User: The target is a thymidylate kinase-like domain-containing protein.

Target sequence: MFICLEGIAGSGKTTQTKLLADYLKNVKKKEIFTSAVYEGERRKVVSDFMNASGIKLDQNAVMFLFQALHAAQYHEVKNALSINKTVIADRWRYSFFAHHVYQDTFGKNENLMFQLDLLAYRSLEPVSIPPKLRHSL

Starting minibinder sequence: MKRALFLKSPEFKYAKKEYKKSGFKVFDGTNIEKDKKALKEFLKDIFSEEDIKNIINILFPKNSKKLKKLGLKSLFFFIYITNEPF

The two are predicted to dock like this:
């Protein structure tokens, strides 16, 4: 089973993710894997990379760094699902589109951003992409 | 396999349009009570009524001081997929 929580930054989504995980683990006795793509050690490495030179990175470099976090999330979620864990994702592939496609100058390159999404999330389909959308990519 | 996409934020506006064209059931998060009802209906074949009530109360807290401080009504997106082969 896969559950994804997407929302506005600072909305309290992390608190709700923990409460849901605790409910399913302790009350429903499920094995839970929580995936928080913008948190943890890999996110710290991305922040350190962005700050290492004292020069602000360009928009493309920032986008590639965050997409690397999404590709790493895919691997962990795929492994958790393969051993029958219930996955709760605190952000998923939609956060990439929200920050880099729909709120950013990359909206002009929507087809390229769909290709980058498919590279990060490959054949893992907890969220099925419609056949028409797949053919457009 | 049951699939639903709940989109409420302006940041997902363009993704919402493309998923609707592709035949996904897309929820517009402009009305929290309509979203709760739609989410309950989506979960009824997966969870018990008691579990659905508890899950809804976790995801849509009535008295969140943090949400009130931010002027938000709670914004959550759910995608449910079974562990069936891809």
């Amino acid at each position: 089973m896969f559950i994804c929580l997407e929302g506005i930054a600072g909305s309290g989504k992390t608190t709700q993710t923990k409460l849901l995980a605790d409910y399913l683990k302790n009350v429903k006795k499920k094995e839970i894997f929580t995936s928080a793509v913008y948190e943890g050690e890999r996110r710290k490495v991305v922040s350190d990379f962005m700050n290492a030179s004292g020069i602000k990175l360009d928009q493309n470099a920032v986008m590639f760094l965050f997409q690397a976090l999404h590709a790493a999330q895919y691997h962990e979620v795929k492994n958790a699902l393969s051993i029958n864990k219930t996955v709760i994702a605190d952000r998923w592939r939609y956060s990439f589109f929200a920050h880099h496609v729909y709120q950013d100058t990359f909206g002009k390159n929507e087809n390229l951003m769909f290709q980058l999404d498919l590279l990060a999330y490959r054949s893992l389909e907890p969220v099925s992409i419609p056949p028409k959308l797949r053919h457009s990519l | 396999m049951k699939r639903a996409l709940f989109l409420k934020s302006p940041e997902f506006k363009y993704a919402k349009k493309e998923y609707k064209k592709s035949g996904f059931k897309v929820f517009d998060g402009t009305n929290i009570e309509k979203d709760k009802k739609a989410l309950k209906e989506f979960l009824k074949d997966i969870f018990s009524e008691e579990d659905i009530k508890n899950i809804i109360n976790i995801l849509f807290p009535k008295n969140s001081k943090k949400l009130k401080k931010l002027g938000l009504k709670s914004l959550f997106f759910f995608i449910y997929i079974t562990n069936e082969p891809f």

Reply: All structures and outcomes here are a model's predictions, untested by experiment.

User: What happens when the binder takes Phe12 to Lys and Ile81 to Val?

Reply: This variant is less likely to bind, by the model, so the starting design remains the template, the best design so far. Phe12 rests against target Tyr94 and Ala98, whereas lysine finds no steady partner. Position 81 only grazes the target either way, so the lost aromatic contact is the likelier cause, though the pose also shifts.

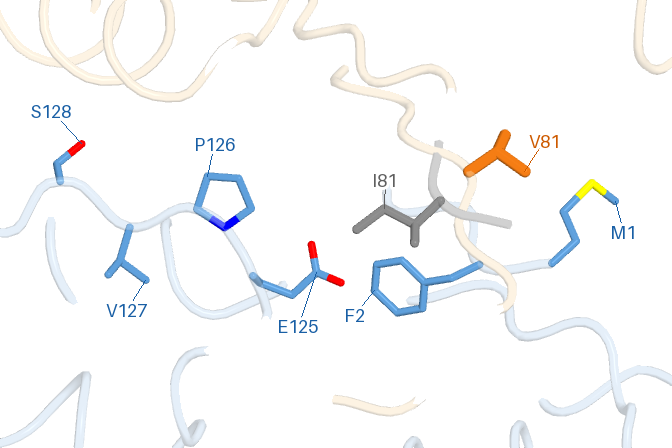
Ile81 to Val is shown with the old side chain in gray, the new in orange, and target residues including Met1 and Phe2 in blue. Only one of the repeated predictions is pictured each time, with dashes for its possible hydrogen bonds; some don't hold up in repeat predictions, and the text doesn't count them.

User: What about Tyr14 to Glu with Phe47 to Tyr?

Reply: The pair is expected to reduce affinity and is dropped. In binder helix 2, Tyr14 lies against target Tyr102, a contact glutamate gives up. Loop residue 47 still meets target Met1 and Leu24, which points toward position 14 as the problem.

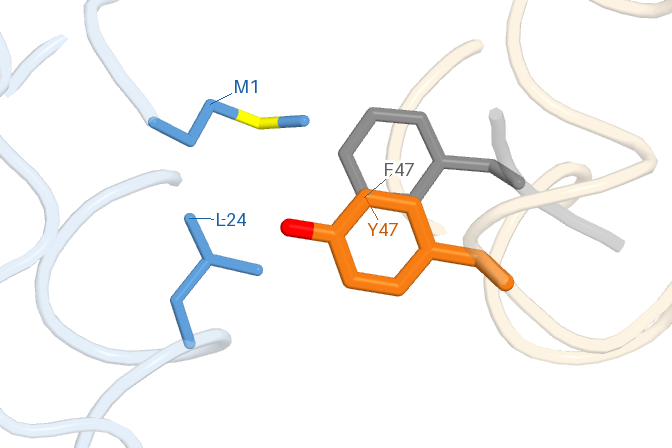
Phe47 to Tyr is shown beside target Met1 and Leu24.

User: And Lys21 to Phe with Ile58 to Leu?

Reply: By the model, binding is less likely, so the template stands. Ile58, in binder helix 4, contacts target Leu19, Leu20 and Tyr23. Leucine misses Leu20 in a shifted pose, suggesting that shape matters on this hydrophobic helix face. The binder's new Phe21 only brushes target Tyr94.

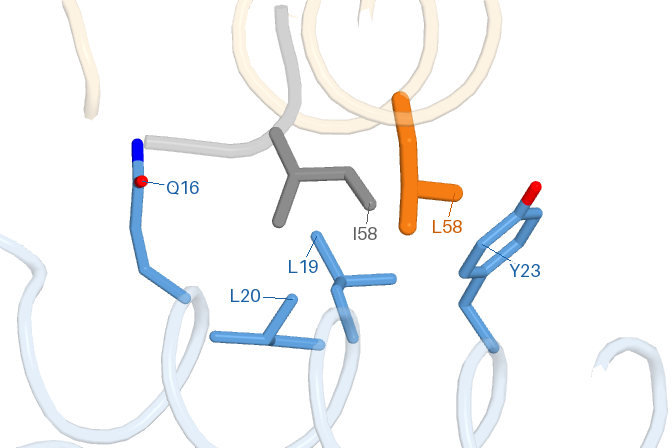
Ile58 to Leu appears with target Gln16, Leu19, Leu20 and Tyr23.

User: How do Phe47 to Gly and Tyr80 to Arg fare?

Reply: Expected affinity is about the same, and neither is kept. Glycine loses target Met1 and Leu24, while Arg80, in binder strand 2, forms a backbone hydrogen bond with target Phe2, which the tyrosine hardly reaches. The pose shifts, and gains may offset losses.

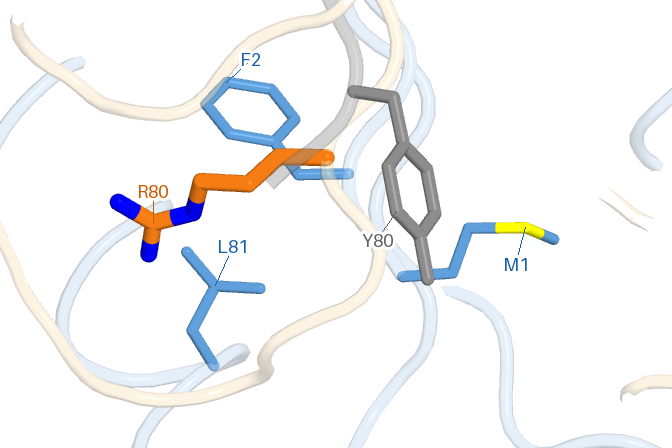
Tyr80 to Arg is drawn with target Met1, Phe2 and Leu81.

User: What do Ala15 to Leu and Ser22 to Arg do?

Reply: The variant is about as likely to bind, by the model, so the template stays. Both sit in binder helix 2. Position 15 trades contact with target Tyr102 for a glancing touch on Tyr94, and position 22 has no lasting partner before or after.

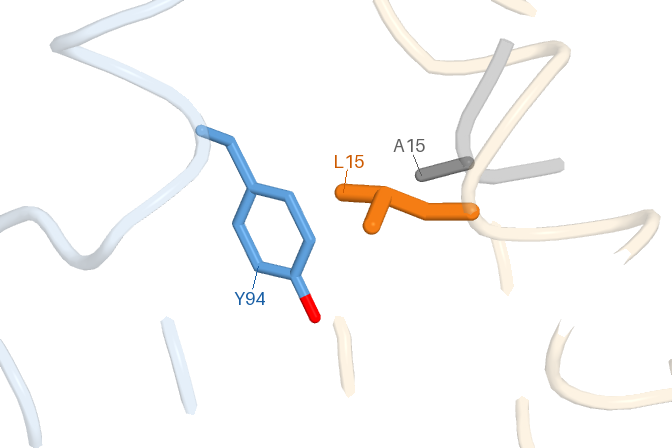
Ala15 to Leu is shown near target Tyr94, with the old binder laid onto the new pose.

User: What about Asp51 to Ser with Leu59 to His?

Reply: These mutations are expected to reduce affinity and are discarded. In binder helix 4, Asp51 makes a salt bridge with target Lys28 and a hydrogen bond to Tyr23. Neutral serine bonds to target Gln16 instead, in a shifted pose. Histidine also loses the hydrophobic contact of Leu59 with target Leu5, so either mutation could be responsible.

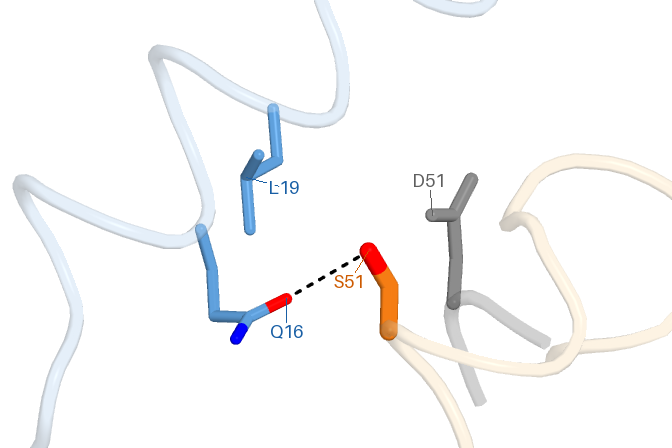
Asp51 to Ser appears near target Gln16 and Leu19, with the old binder overlaid on the new pose.

User: And Asp51 to Gln with Ile58 to Val?

Reply: This variant is also less likely to bind, by the model, and is not kept. The salt bridge disappears again as the pose moves and Gln51 bonds to target Gln16. Val58 leaves the hydrophobic helix face and only skims target Ser11. Both replacements of Asp51 suggest that its charge helps position helix 4, though neither is tested alone.

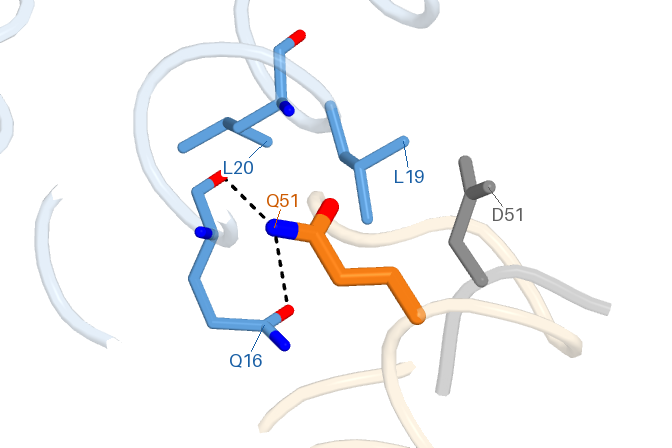
Asp51 to Gln is shown with target Gln16, Leu19 and Leu20, the old binder superimposed on the new pose.

User: What comes of Leu7 to His and Tyr19 to Leu?

Reply: Together they are expected to enhance affinity, and this variant becomes the template. The local contacts do not explain it: position 7, in helix 1, has no steady partner, and position 19, in helix 2, touches target Tyr94 either way. The benefit may come from a shifted pose that brings binder Tyr14 against target Phe97 and Phe114, and binder Ala15 against Tyr94.

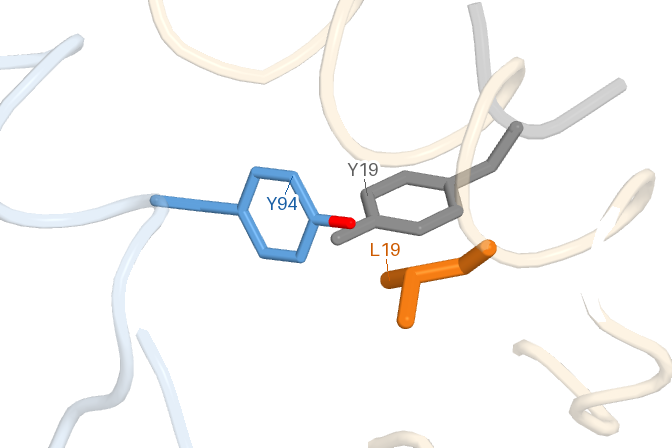
Tyr19 to Leu is drawn beside target Tyr94, with the old binder laid onto the new pose.

User: How about Glu11 to Met with Phe86 to Asp?

Reply: Predicted affinity is essentially unchanged, so neither carries forward. In helix 2, position 11 exchanges target Ala98 for Phe97 and Phe114. At the binder's tail, Asp86 keeps a backbone hydrogen bond to target Lys78 but loses Phe2 and Leu81. Binder Pro85 picks up both, perhaps compensating.

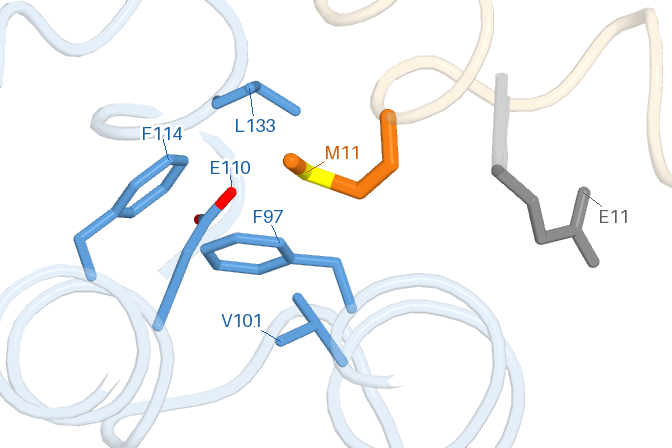
Glu11 to Met appears with target Phe97, Val101, Glu110 and Phe114, the old binder overlaid on the new pose.

User: What about Ile58 to Val with Tyr80 to Ile?

Reply: The model makes this variant far less likely to bind, and the template holds. In the template's pose, Tyr80 lies against target Phe2, Cys4, Glu6 and Trp92 and hydrogen bonds to Glu6. Isoleucine keeps the backbone bond to Cys4 and touches target Tyr94 but, with no ring or hydroxyl, loses the rest. The shorter Val58 loses target Tyr23, so both mutations plausibly contribute.

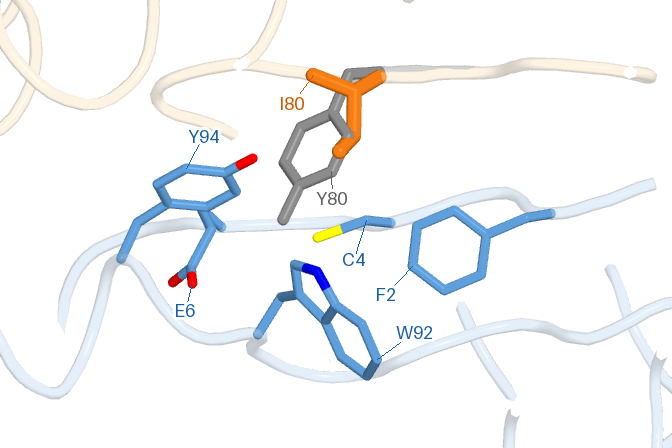
Tyr80 to Ile is shown among target Phe2, Cys4, Glu6, Trp92 and Tyr94.

User: And Phe47 to Trp with Phe78 to His?

Reply: Binding is about equally likely, by the model, and the template is unchanged. Trp47 keeps target Met1 and Leu24 and adds Lys30. In strand 2, His78 loses side-chain contact with target Glu6 but retains the backbone hydrogen bond, which may matter more here.

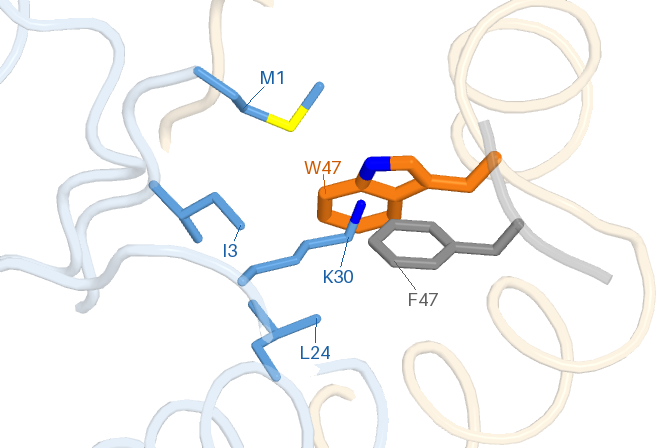
Phe47 to Trp is drawn with target Met1, Ile3, Leu24 and Lys30.

User: What happens with Ala15 to Leu and Phe77 to Asn?

Reply: This variant is more likely to bind, by the model, and becomes the template. Leu15 reaches target Arg93, Tyr94 and Phe97, where alanine meets only Tyr94. In strand 2, position 77 leaves target Leu5, Lys13 and Gln16 to pair with the backbone of Glu6 and touch Gly7 and Tyr94. The pose shifts, bringing binder Phe6 onto target Phe97 and Val101. The earlier variant with Leu15 shows no gain, so any benefit from it probably depends on its surroundings.

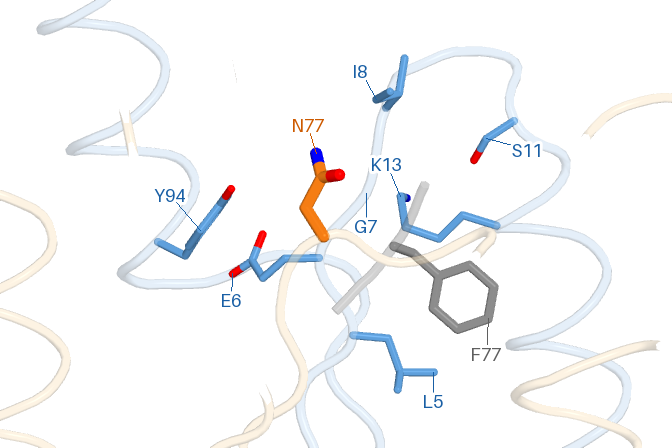
Phe77 to Asn appears with target Leu5, Glu6, Gly7, Lys13 and Tyr94.

User: How do Glu11 to Arg and Ile46 to Gln fare?

Reply: They are expected to reduce affinity and are left out. Arginine replaces a like-charge pairing with target Glu110 by a salt bridge, but loses target Val101 and Met113. Loop residue 46 scarcely meets target Met1 either way. The lost packing may outweigh the better charge match, though the contacts give no clear answer.

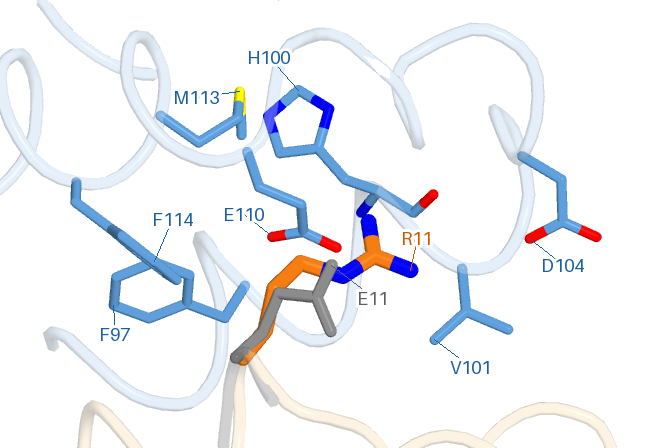
Glu11 to Arg is shown with target Phe97, Val101, Glu110, Met113 and Phe114.

User: What about Tyr14 to Val with Asn54 to Tyr?

Reply: Lower affinity is expected, so the template remains. Valine keeps target Phe114 but loses Phe97, which the larger tyrosine also reaches. In helix 4, Tyr54 still leans on target Tyr23 but lacks asparagine's hydrogen bond to it. Either loss could matter.

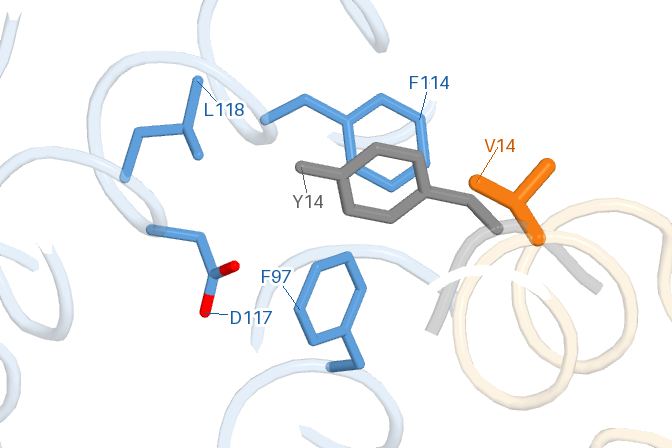
Tyr14 to Val is drawn near target Phe97, Phe114, Asp117 and Leu118.

User: And His7 to Phe with Ile79 to Arg?

Reply: This pair is expected to reduce affinity sharply and is dropped. In the current template, His7 hydrogen bonds to target Tyr94, while phenylalanine makes no stable contact. In strand 2, Ile79 sits against target Ile3 and Leu5, but arginine turns to target Gln16, probably because a charge suits that hydrophobic patch poorly.

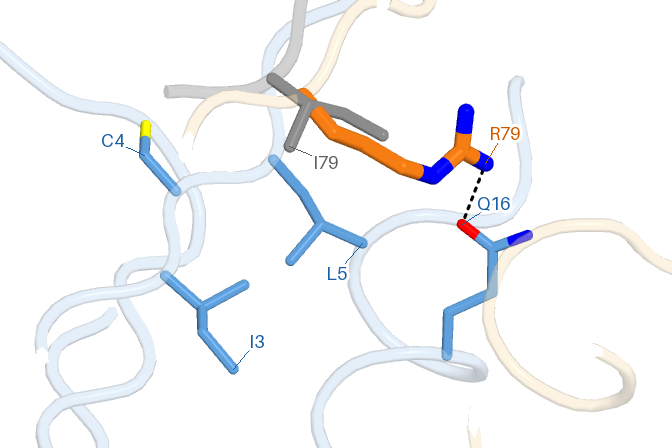
Ile79 to Arg appears with target Ile3, Cys4, Leu5 and Gln16.

User: What do Asn77 to Arg and Phe86 to Tyr do?

Reply: Binding becomes much less likely, by the model, and neither is kept. Arg77 gives up backbone pairing with target Glu6 for a hydrogen bond to Gln16. Tyr86 retains target Leu81 and Trp92 but loses Phe2, Tyr74, Val77 and Lys78. An earlier template tolerates the variant with Asp86, which casts more suspicion on Arg77, although the poses differ.

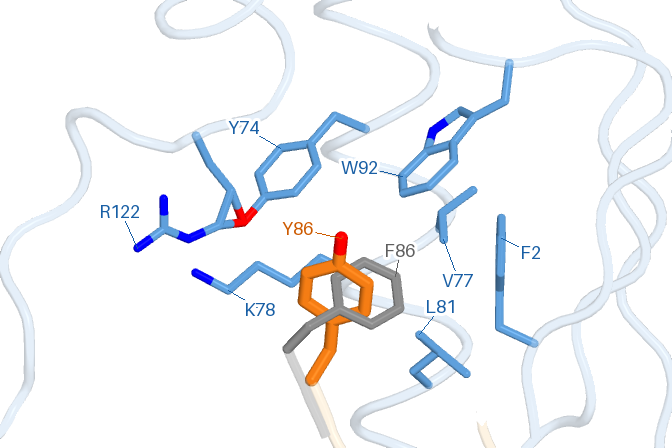
Phe86 to Tyr is shown among target Phe2, Tyr74, Val77, Lys78, Leu81 and Trp92.

User: How about Leu15 to Gly with Pro85 to Lys?

Reply: A large drop in affinity is expected, so the template stands. Glycine loses leucine's hold on target Arg93 and Phe97, barely reaches Tyr94, and may loosen helix 2. Binder Lys2 and Phe6 lose contacts too. In the tail, Pro85 has no steady partner and lysine only grazes target Asn84, though removing proline could add flexibility.

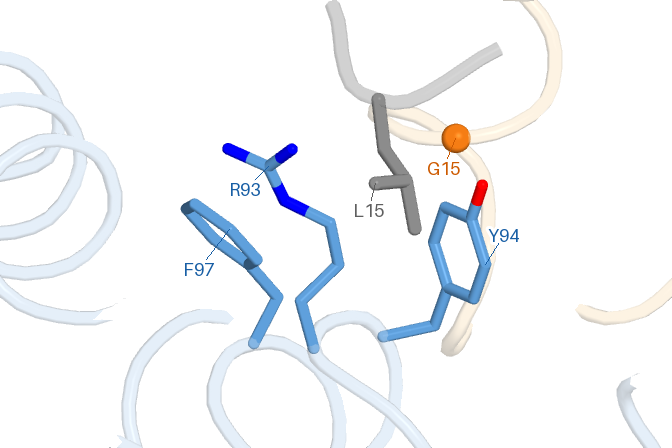
Leu15 to Gly is drawn beside target Arg93, Tyr94 and Phe97.

User: Which design is best overall?

Reply: The one carrying Leu7 to His, Ala15 to Leu, Tyr19 to Leu and Phe77 to Asn. By the model, it is far more likely to bind than the starting design, and its interface is predicted with confidence.

Final sequence: MKRALFHKSPEFKYLKKELKKSGFKVFDGTNIEKDKKALKEFLKDIFSEEDIKNIINILFPKNSKKLKKLGLKSLFNFIYITNEPF

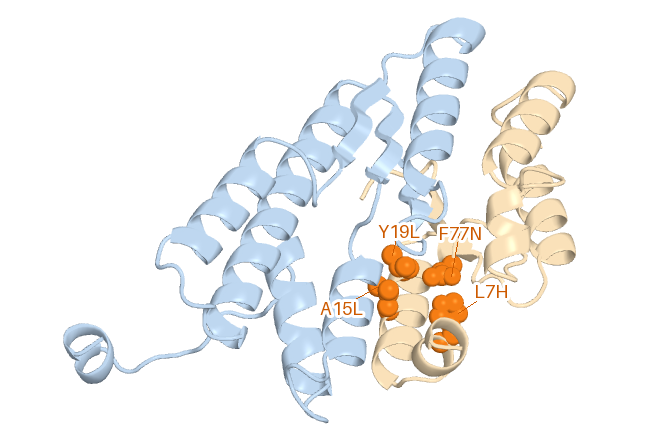
The final complex shows the target in pale blue, the binder in pale orange, and side chains that differ from the start as orange spheres.

User: What does this target want from a binder?

Reply: The mutations come in pairs, so individual roles are inferred. Along the target strand from Phe2 to Glu6, the predictions favor a binder strand paired through its backbone, with compact, polar Asn77, hydrophobic Ile79, and Tyr80 supplying a ring and a hydroxyl.

Around target Tyr94, Phe97 and Phe114, they favor aromatic binder residues at 6, 12 and 14, leucine at 15, and hydrogen-bonding histidine at 7. On the target helix bearing Leu20, Tyr23 and Lys28, they favor the binder's acidic Asp51, hydrogen-bonding Asn54, and hydrophobic Ile55 and Ile58, with Leu59 reaching target Leu5.

Binder positions 47 and 78 appear more tolerant. The predictions lean against arginine at 77 or 79, glycine at 15, leucine or valine at 58, a neutral residue at 51, and losing the ring at 12, 14 or, once it is engaged, 80.